Engineer: The target is the condensin complex subunit 1 C-terminal domain-containing protein from Euteleostomi, possibly a single domain of it.
Target sequence: SLLQEEFVKWKGSLFFRFAQVLVDPDPSIASFVEFCLVHLLLKRNPVMFSQHFVECIFHFNGYEKHEKYNKFPQSEREKSLFSLKGNKNKEKRMKIYKFLLEHFTDEQRFNITTKISQNVLACFVDGLLPLDIDANHLLSDTFDILSCKAIKLSSMRSKPEEDIQVDDDEMAMASAVMQVAQKKLISQV
Starting minibinder sequence: SEEERRRREFRIKKKRAAEAMREILESVEEAAEESGDDDPEDLAEIYEMLKPGTKEFDEMFAKALAQ

The two are predicted to dock like this:
Amino acid sequence: SLLQEEFVKWKGSLFFRFAQVLVDPDPSIASFVEFCLVHLLLKRNPVMFSQHFVECIFHFNGYEKHEKYNKFPQSEREKSLFSLKGNKNKEKRMKIYKFLLEHFTDEQRFNITTKISQNVLACFVDGLLPLDIDANHLLSDTFDILSCKAIKLSSMRSKPEEDIQVDDDEMAMASAVMQVAQKKLISQV
Amino acid sequence: SEEERRRREFRIKKKRAAEAMREILESVEEAAEESGDDDPEDLAEIYEMLKPGTKEFDEMFAKALAQ
């Protein structure tokens, strides 16, 4: 628990810096960093991508006000040189998210839907995530992530039959929260 | 020659990757000091594998491009 969190701190910092470089315009650099992420870091910590995924949504939108999801903030130098904030960088942010999701197990993809709904969308619906320009962009990213095919369980894989009703209830709740959050965001235009 | 062009391109790509890695490692060291990271043995091992100019770095870079 606490010891595992401490052992992950430096790897988390390395994870976020490597993830940022995945969208480097030089394909040799991006490919090298991708190789390091998968074959060095993910091998050592197989839950690294899922463990940090929700913070990526805040981190790459520059949203630093969240009490929980700001463990690995960018330095002032990194903000000035490598910002991925804003609509102009949305395609790059989505490329990072999709890359990470492609390395999730089916269980991780299922669980991340609930985690996003509870820790991002429900907070917004309940007024605990104040809307500013950065929050608007991260919510837009969140809706697009939840719409990705990469986040859906494969149609024929792997729900344990004993969990089917519980999983359906969680999916129904996530879908309901998503719909309420979408309506709230649109009304605040 | 074509072989000479390929060797020159590989050297240029490796030099750029080395510069990018130096920047990444510098940022991680800065962040680790701020976070109070206390697992230096595992970090040192990863740093040696990623440090530009080492045999380990060159082997990893070559594997990444061959993939």
């Amino acid at each position: 628990s606490l010891l595992q969190e401490e052992f992950v701190k430096w790897k988390g910092s390395l994870f976020f810096r490597f993830a940022q470089v995945l969208v480097d315009p030089d394909p040799s650099i991006a490919s090298f960093v991708e190789f390091c992420l998968v074959h060095l870091l993910l091998k050592r910590n197989p839950v690294m991508f899922s463990q940090h995924f929700v913070e990526c949504i805040f981190h790459f939108n520059g949203y630093e006000k969240h009490e929980k999801y700001n463990k690995f903030p960018q330095s002032e130098r990194e903000k000035s040189l490598f910002s991925l904030k804003g609509n102009k960088n949305k395609e790059k942010r989505m490329k990072i998210y999709k890359f990470l999701l492609e390395h999730f197990t089916d269980e991780q993809r299922f669980n991340i839907t609930t985690k996003i709904s509870q820790n991002v969308l429900a907070c917004f619906v309940d007024g605990l995530l104040p809307l500013d320009i950065d929050a608007n962009h991260l919510l837009s990213d969140t809706f697009d992530i939840l719409s990705c095919k990469a986040i859906k369980l494969s149609s024929m894989r792997s729900k344990p039959e004993e969990d089917i009703q519980v999983d359906d209830d969680e999916m129904a709740m996530a879908s309901a929260v998503m719909q309420v959050a979408q309506k709230k965001l649109i009304s605040q235009v | 020659s074509e072989e000479e062009r390929r060797r020159r391109e590989f050297r240029i790509k490796k030099k750029r990757a080395a510069e990018a890695m130096r920047e990444i490692l510098e940022s991680v060291e800065e962040a680790a000091e701020e976070s109070g990271d206390d697992d230096p043995e595992d970090l040192a091992e990863i740093y040696e594998m990623l440090k530009p100019g080492t045999k380990e770095f060159d082997e990893m870079f070559a594997k990444a491009l061959a993939q």
The structures and the outcomes discussed here are all computed, and none has been measured in an experiment.
The first mutation is D42E, at the start of the binder's helix 2. What does Asp42 do there, and what happens with glutamate?

Analyst: Asp42 rests against the target's Trp10 and forms salt bridges with the target's Lys11 and Arg44. With D42E, predicted affinity increases, so the parent sequence now carries Glu42. The new side chain keeps the negative charge on a longer arm, yet it is modelled making only light contact with Trp10 and Arg44. Elsewhere, the binder's Ile24 gains contact with the target's Arg17 and Val28 with Ser13, while Ser27 loses a hydrogen bond to Glu78. These contacts don't clearly explain the gain.

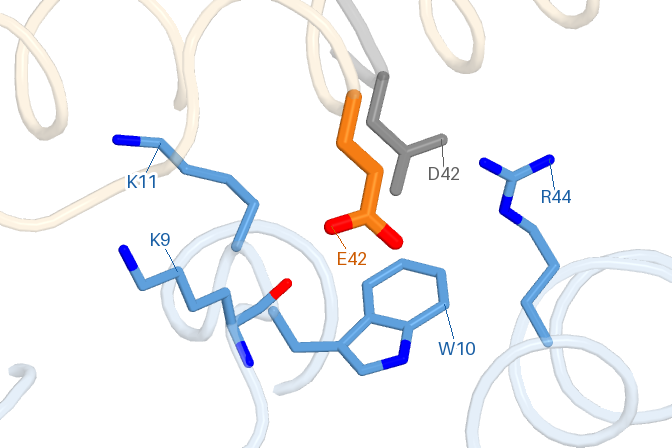
Close-up of D42E, with the old side chain in gray, the new one in orange and the target's Lys9, Trp10, Lys11 and Arg44 in blue. These views use one predicted model apiece and draw its polar contacts as dashes; the text counts only contacts that most of the models share.

Engineer: Next is a pair, V28A/F57R. Val28 is on helix 1 and Phe57 on helix 3. What do they touch in the parent sequence?

Analyst: Val28 sits against the target's Ser13 and Leu14, and Phe57 against the target's Phe32. The double mutant is predicted to bind far more weakly, so the parent sequence is unchanged. The model can't place this binder on the target with any confidence, which leaves no new contacts to read. A charged arginine probably suits the greasy surface of Phe32 poorly, and alanine fills less space than valine, but this step can't divide the blame between them.

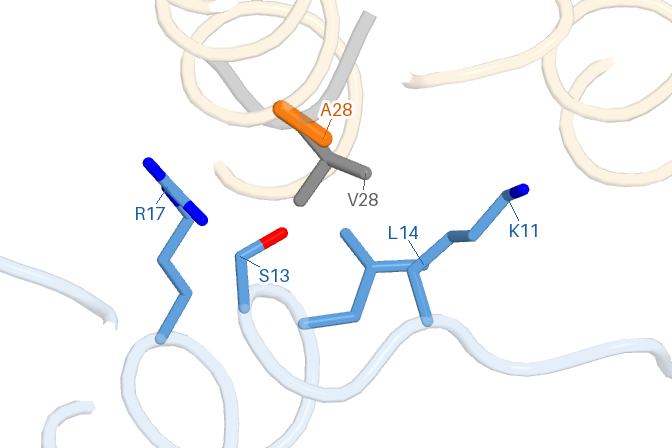
Close-up of V28A, with the target's Lys11, Ser13, Leu14 and Arg17 drawn.

Engineer: Back to position 42, with E42T. This replaces the acid with a small, uncharged side chain. How does it fare?

Analyst: Glu42 lies lightly against the target's Trp10 and Arg44. The E42T mutation is predicted to destabilize the complex severely, and Glu42 stays. Thr42 does touch the target, meeting Phe7 and Trp10, but the binder's Ile46 loses its contacts with the target's Leu41 and Arg44. The likely reason is charge: threonine has nothing to offer the basic Lys11 and Arg44 nearby.

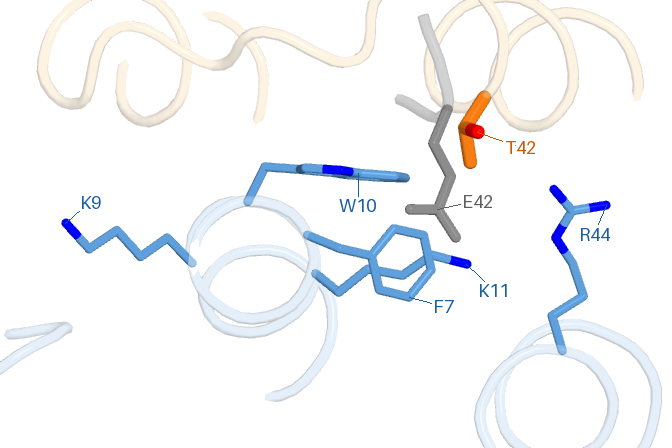
Close-up of E42T, with the target's Phe7, Lys9, Trp10, Lys11 and Arg44 drawn.

Engineer: Now I24L/V28A, both on helix 1. Ile24 touches the target's Arg17, Phe18 and Val21, and Val28 still covers Ser13 and Leu14. What does the pair do?

Analyst: It is expected to be a weaker binder, and the parent sequence stands. Leu24 keeps all three of Ile24's neighbors. Ala28 also stays beside Ser13 and Leu14, and its backbone hydrogen-bonds to Ser13. Farther off, the binder's Ile46 loses the target's Trp10. Alanine's smaller side chain may cover Leu14 less well, though the two mutations aren't separated here.

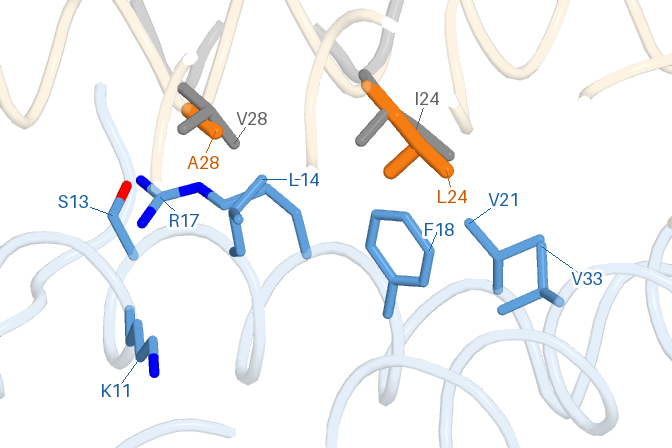
Close-up of I24L and V28A, with the target's Lys11, Ser13, Leu14, Arg17, Phe18, Val21 and Val33 drawn.

Engineer: The next step is I46L/F61Y. Ile46 is on helix 2 and Phe61 on helix 3. What are their roles, and does the pair matter?

Analyst: Ile46 sits among the target's Trp10, Leu41 and Arg44, while Phe61 lies against the target's Phe32. Predicted affinity is essentially unchanged, so neither mutation is carried forward. Leu46 keeps Trp10 and Leu41 but not Arg44, and Tyr61 stays on Phe32. Around them, Ala17 and Met60 gain contact with Phe32, Gln67 gains a hydrogen bond to the target's His39, and Lys63 loses Phe35. Both replacements resemble the originals in size and character, which probably explains the tie.

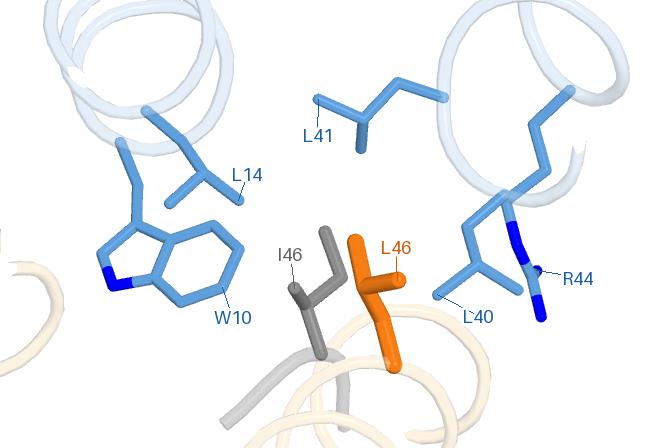
Close-up of I46L, with the target's Trp10, Leu14, Leu40, Leu41 and Arg44 drawn.

Engineer: Then S27D/L43F. Ser27, on helix 1, hydrogen-bonds to the target's Arg17, and Leu43, on helix 2, has no lasting contact with the target. What changes?

Analyst: The pair is predicted to stabilize the complex, and the parent sequence takes on both Asp27 and Phe43. Asp27 forms salt bridges with the target's Arg17 and Arg77, although it also sits near the like-charged Glu78. Phe43 now reaches the target's Trp10. An acid facing two arginines and an aromatic ring meeting another are both plausible sources of the gain, but they arrived together, so neither can be credited alone.

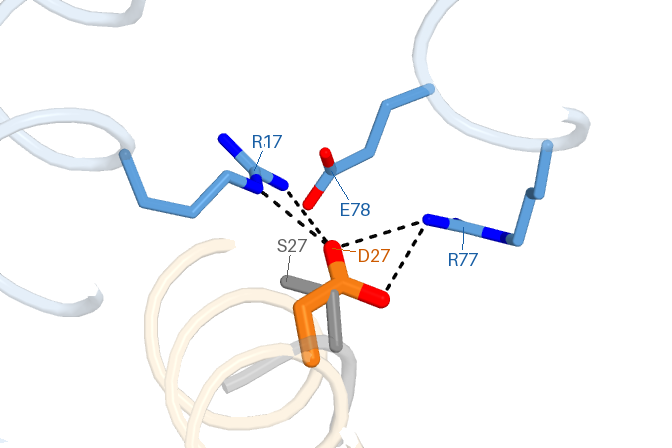
Close-up of S27D, with the target's Arg17, Arg77 and Glu78 drawn.

Engineer: E23Y is a single mutation on helix 1, one turn before Asp27. What is Glu23 doing, and can tyrosine replace it?

Analyst: Glu23 forms a salt bridge with the target's Arg77. The prediction is a tie, with the tyrosine version expected to bind about as well, so Glu23 is kept. Tyr23 only grazes the target's Arg17. Ile24 loses Val21, and Asp27 no longer rests against Arg17. The salt bridge seems dispensable here, perhaps because Asp27 still places an acid near Arg77.

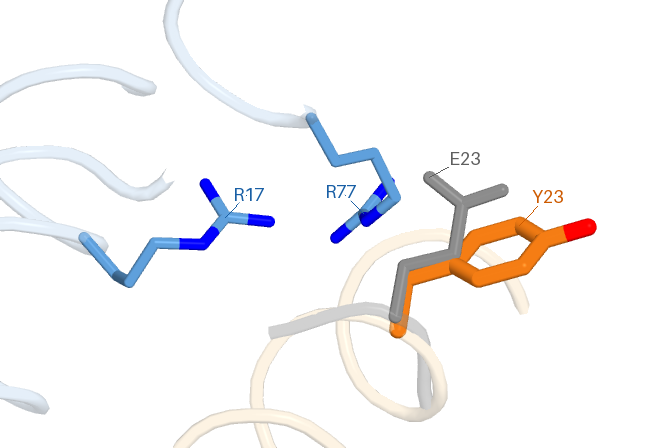
Close-up of E23Y, with the target's Arg17 and Arg77 drawn.

Engineer: Now P40D/L65M. Pro40 is in the loop before helix 2 and Leu65 is near the end of helix 3. Neither holds a steady contact with the target. What follows?

Analyst: This version is predicted to bind more tightly, and the parent sequence now includes Asp40 and Met65. Asp40 hydrogen-bonds to the target's Trp10 and lies against it, while Met65 reaches the target's Ser28. Ala31 also gains contact with Lys9, and Asp27 loses its packing against Arg17. Aspartate can form a polar contact that proline's side chain can't, which may help, but the step doesn't isolate it from Met65.

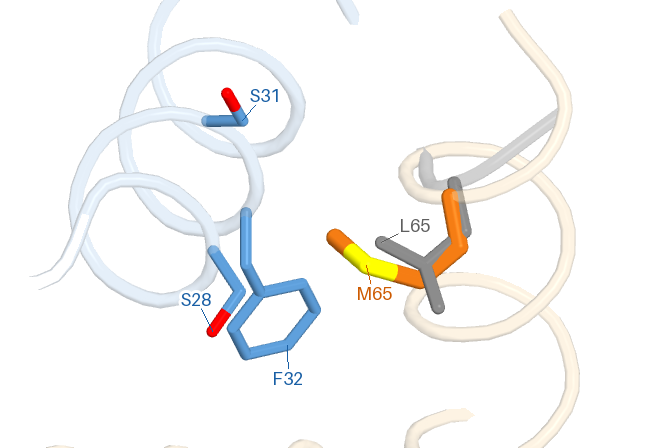
Close-up of L65M, with the target's Ser28, Ser31 and Phe32 drawn.

Engineer: The following pair is A17I/F57V, with Ala17 on helix 1 and Phe57 on helix 3. Both touch the target's Phe32. How does the trade turn out?

Analyst: The pair is predicted to weaken binding greatly, so Ala17 and Phe57 remain. Ile17 touches Ile29 as well as Phe32, and Val57 still meets Phe32. The losses lie elsewhere: Asp37 gives up a hydrogen bond to the backbone of the target's Trp10, and Ile46 lets go of Leu40 and Leu41. Asp27 regains contact with Arg17. Valine offers Phe32 less surface than phenylalanine and isoleucine may crowd its spot, but the contacts don't show which matters more.

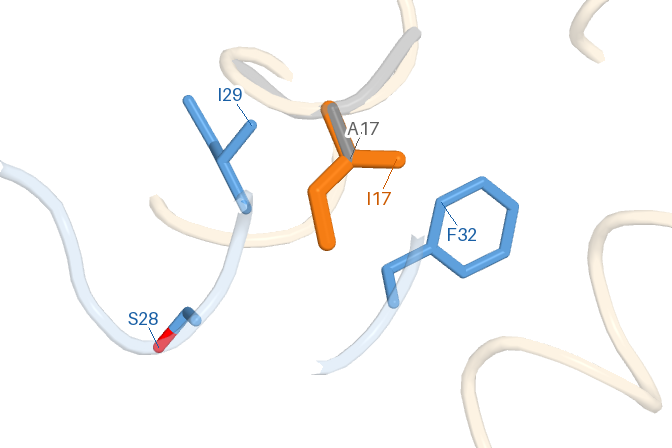
Close-up of A17I, with the target's Ser28, Ile29 and Phe32 drawn.

Engineer: A31E puts an acid near the end of helix 1, where Ala31 touches the target's Lys9. Does it change the prediction?

Analyst: Not noticeably: predicted affinity holds level, and Ala31 stays in the parent sequence. Glu31 settles against the target's Ser13 rather than Lys9, and Arg16 gains contact with Ile29. The acid forms no salt bridge with Lys9 in the model, which may be why the added charge brings no benefit.

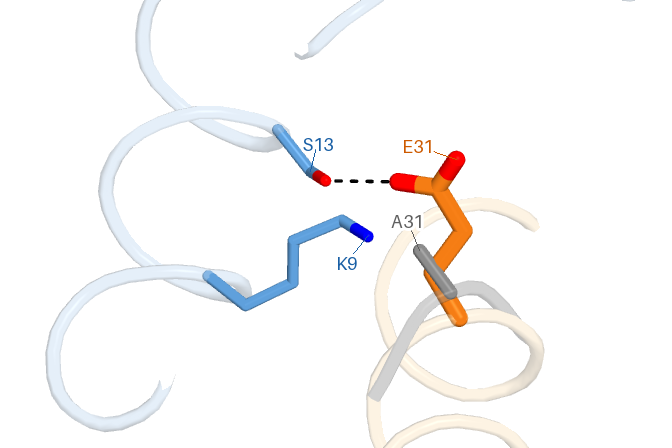
Close-up of A31E, with the target's Lys9 and Ser13 drawn.

Engineer: What about K13S, also on helix 1? Lys13 lies against the target's Ser28.

Analyst: The shorter side chain is expected to make no real difference, and Lys13 is retained. Ser13 hydrogen-bonds to the same Ser28, while Arg16 gains Ile29 and Met65 gains Phe32. One modest contact seems to replace another.

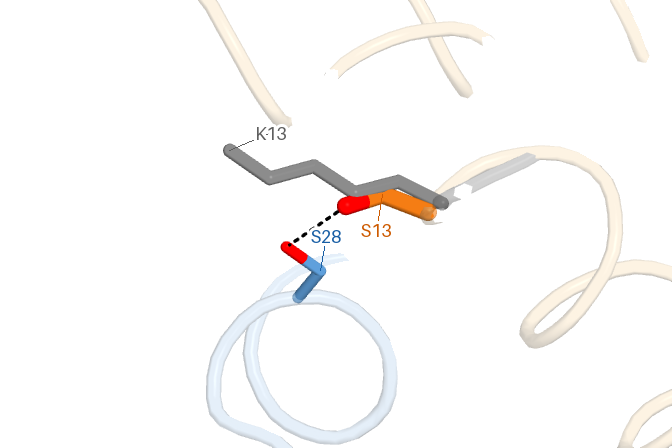
Close-up of K13S, with the target's Ser28 drawn.

Engineer: K13Y/E42H revisits two positions. In the current parent sequence, what does Glu42 hold, and what does the pair do?

Analyst: Glu42 now lies against the target's Trp10 and forms salt bridges with Lys11 and Arg44, while Lys13 still touches Ser28. The double mutant is expected to be a much weaker binder, so both residues stay. Tyr13 keeps Ser28, but His42 has no steady contact. Ala31 loses Lys9, and Asp37 loses its hydrogen bonds to the backbones of Lys9 and Trp10; Met60 gains Phe32. Losing the acid at 42 is a likely cause, in keeping with the E42T result, though tyrosine's share is unknown.

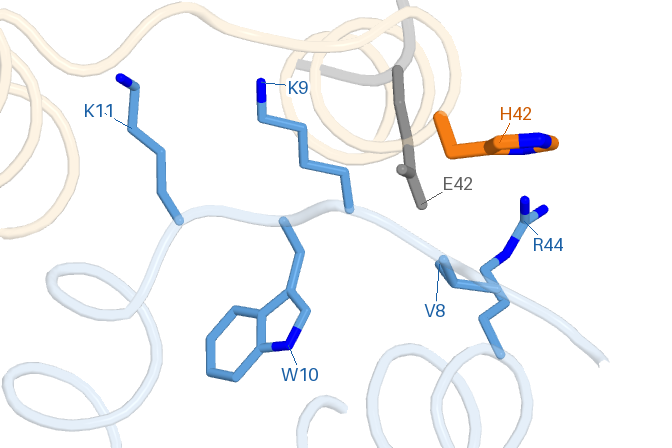
Close-up of E42H, with the target's Val8, Lys9, Trp10, Lys11 and Arg44 drawn.

Engineer: Next, R16W/I46Q. Arg16, on helix 1, forms a salt bridge with the target's Asp26, and Ile46 sits among Trp10, Leu40, Leu41 and Arg44. What becomes of them?

Analyst: Predicted affinity decreases sharply, and the parent sequence keeps Arg16 and Ile46. The binder shifts on the target. Trp16 lands against Val21, Glu78 and Phe82, and Gln46 has no lasting contact. Lys9 loses Ala31, Ser35 and a backbone hydrogen bond from Asp37. Polar glutamine is probably a poor match for the greasy site that isoleucine fills, but the lost Arg16 salt bridge may contribute too.

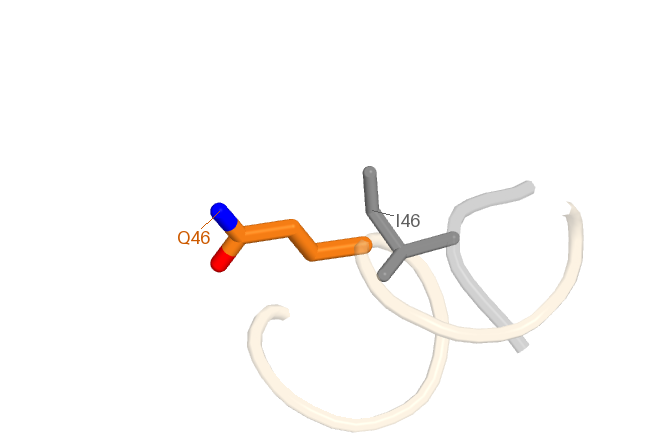
Close-up of I46Q, with the old binder laid onto the new pose and no target residue near enough to be drawn.

Engineer: V28I/M65L makes two conservative swaps. Val28 touches the target's Trp10, Ser13 and Leu14, and Met65 touches Ser28. Does either swap register?

Analyst: Together they leave the predicted affinity about where it was, and neither is adopted. Ile28 keeps all of Val28's contacts, whereas Leu65 only brushes Ser28. Arg16 loses its salt bridge with Asp26. The similar greasy side chains probably account for the small effect.

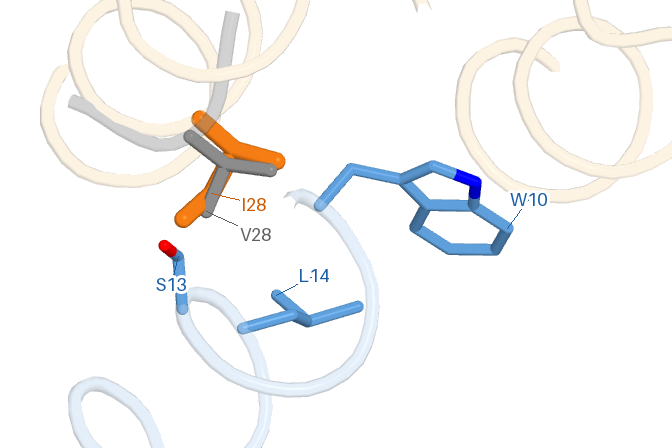
Close-up of V28I, with the target's Trp10, Ser13 and Leu14 drawn.

Engineer: Y47M is on helix 2, where Tyr47 has no steady contact with the target. What does the prediction say?

Analyst: It shows no meaningful change, so Tyr47 stays. Met47 doesn't reach the target either. A few neighbors loosen: Val28 from Trp10, Ala31 from Lys9 and Ile46 from Leu41. A position that doesn't meet the target probably has little direct say in binding.

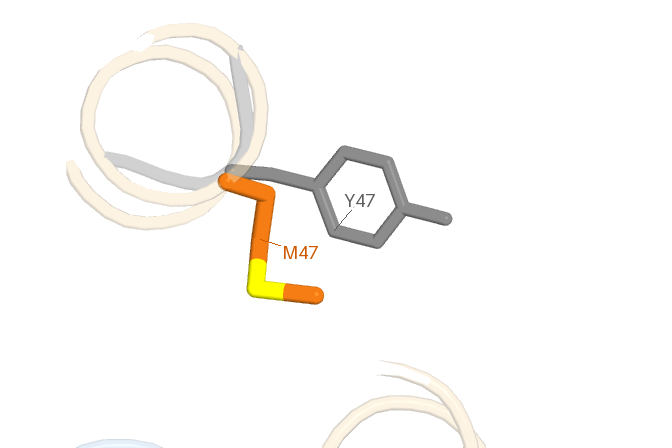
Close-up of Y47M, with no target residue near enough to be drawn.

Engineer: And F43M/A64Y? Phe43 meets the target's Trp10, and Ala64, on helix 3, lies against Phe32 and Phe35.

Analyst: The pair is predicted to bind more weakly, so the parent sequence is unchanged. The binder shifts again. Met43 touches Trp10, Lys11, Leu14 and Met48, and Tyr64 adds Ser31, with a hydrogen bond, to Phe32 and Phe35. Asp27 and Val28 gain Arg17, and Ala32 gains Trp10, but Lys13 loses Ser28, and Ala31 and Ser35 lose Lys9. Tyrosine's bulk may force the shift, yet the contacts alone don't explain the poorer result.

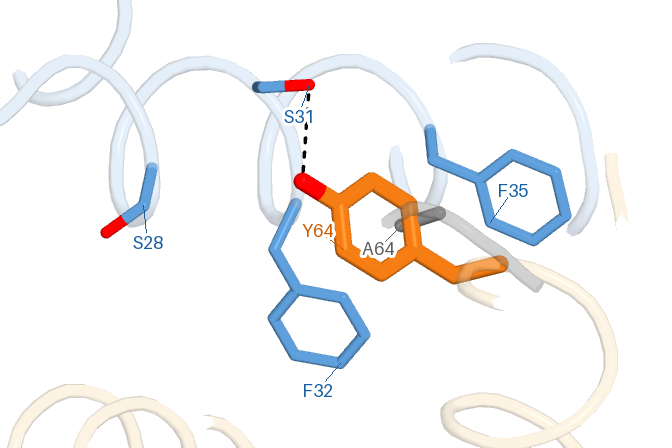
Close-up of A64Y, with the target's Ser28, Ser31, Phe32 and Phe35 drawn.

Engineer: Which design stands at the end, and how does it compare with the start?

Analyst: The best is the P40D/L65M version, which also carries D42E and S27D/L43F. It is predicted to bind far more tightly than the starting design.
Final sequence: SEEERRRREFRIKKKRAAEAMREILEDVEEAAEESGDDDDEEFAEIYEMLKPGTKEFDEMFAKAMAQ

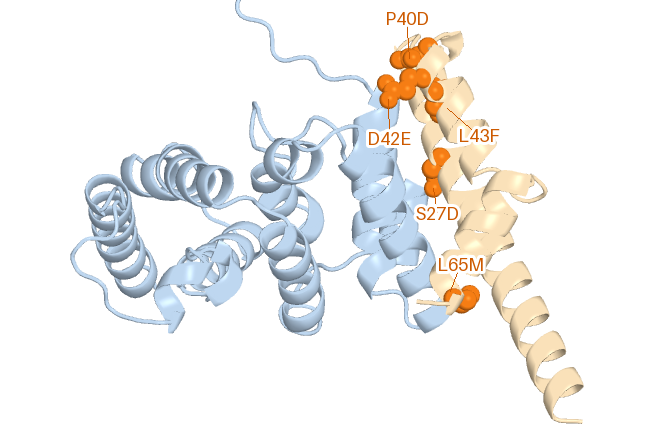
The whole final complex, with the target in pale blue, the binder in pale orange and the side chains that differ from the start as orange spheres.

Engineer: So what does this target want from a binder?

Analyst: The predictions favor an acid at position 42, facing the target's Lys11 and Arg44. Glutamate beats aspartate, threonine alone does great harm, and histidine fails alongside K13Y. They also favor Asp27 near Arg17 and Arg77, Phe43 and Asp40 by Trp10, and Met65 by Ser28, though these came in pairs and their separate worth is unproven.

Greasy side chains suit positions 28 and 46. Isoleucine at 28 and leucine at 46 hold level within their pairs, while pairs with alanine at 28 or glutamine at 46 lose. At position 57, phenylalanine against Phe32 looks worth keeping, since the pairs bringing arginine or valine there both fare far worse.

Positions 13, 23, 31 and 47 tolerate the single swaps to serine, tyrosine, glutamate and methionine, respectively. What the predictions advise against is removing the acid at 42, putting polar or charged groups where the binder meets greasy surface, and judging a mutation by how many contacts it adds.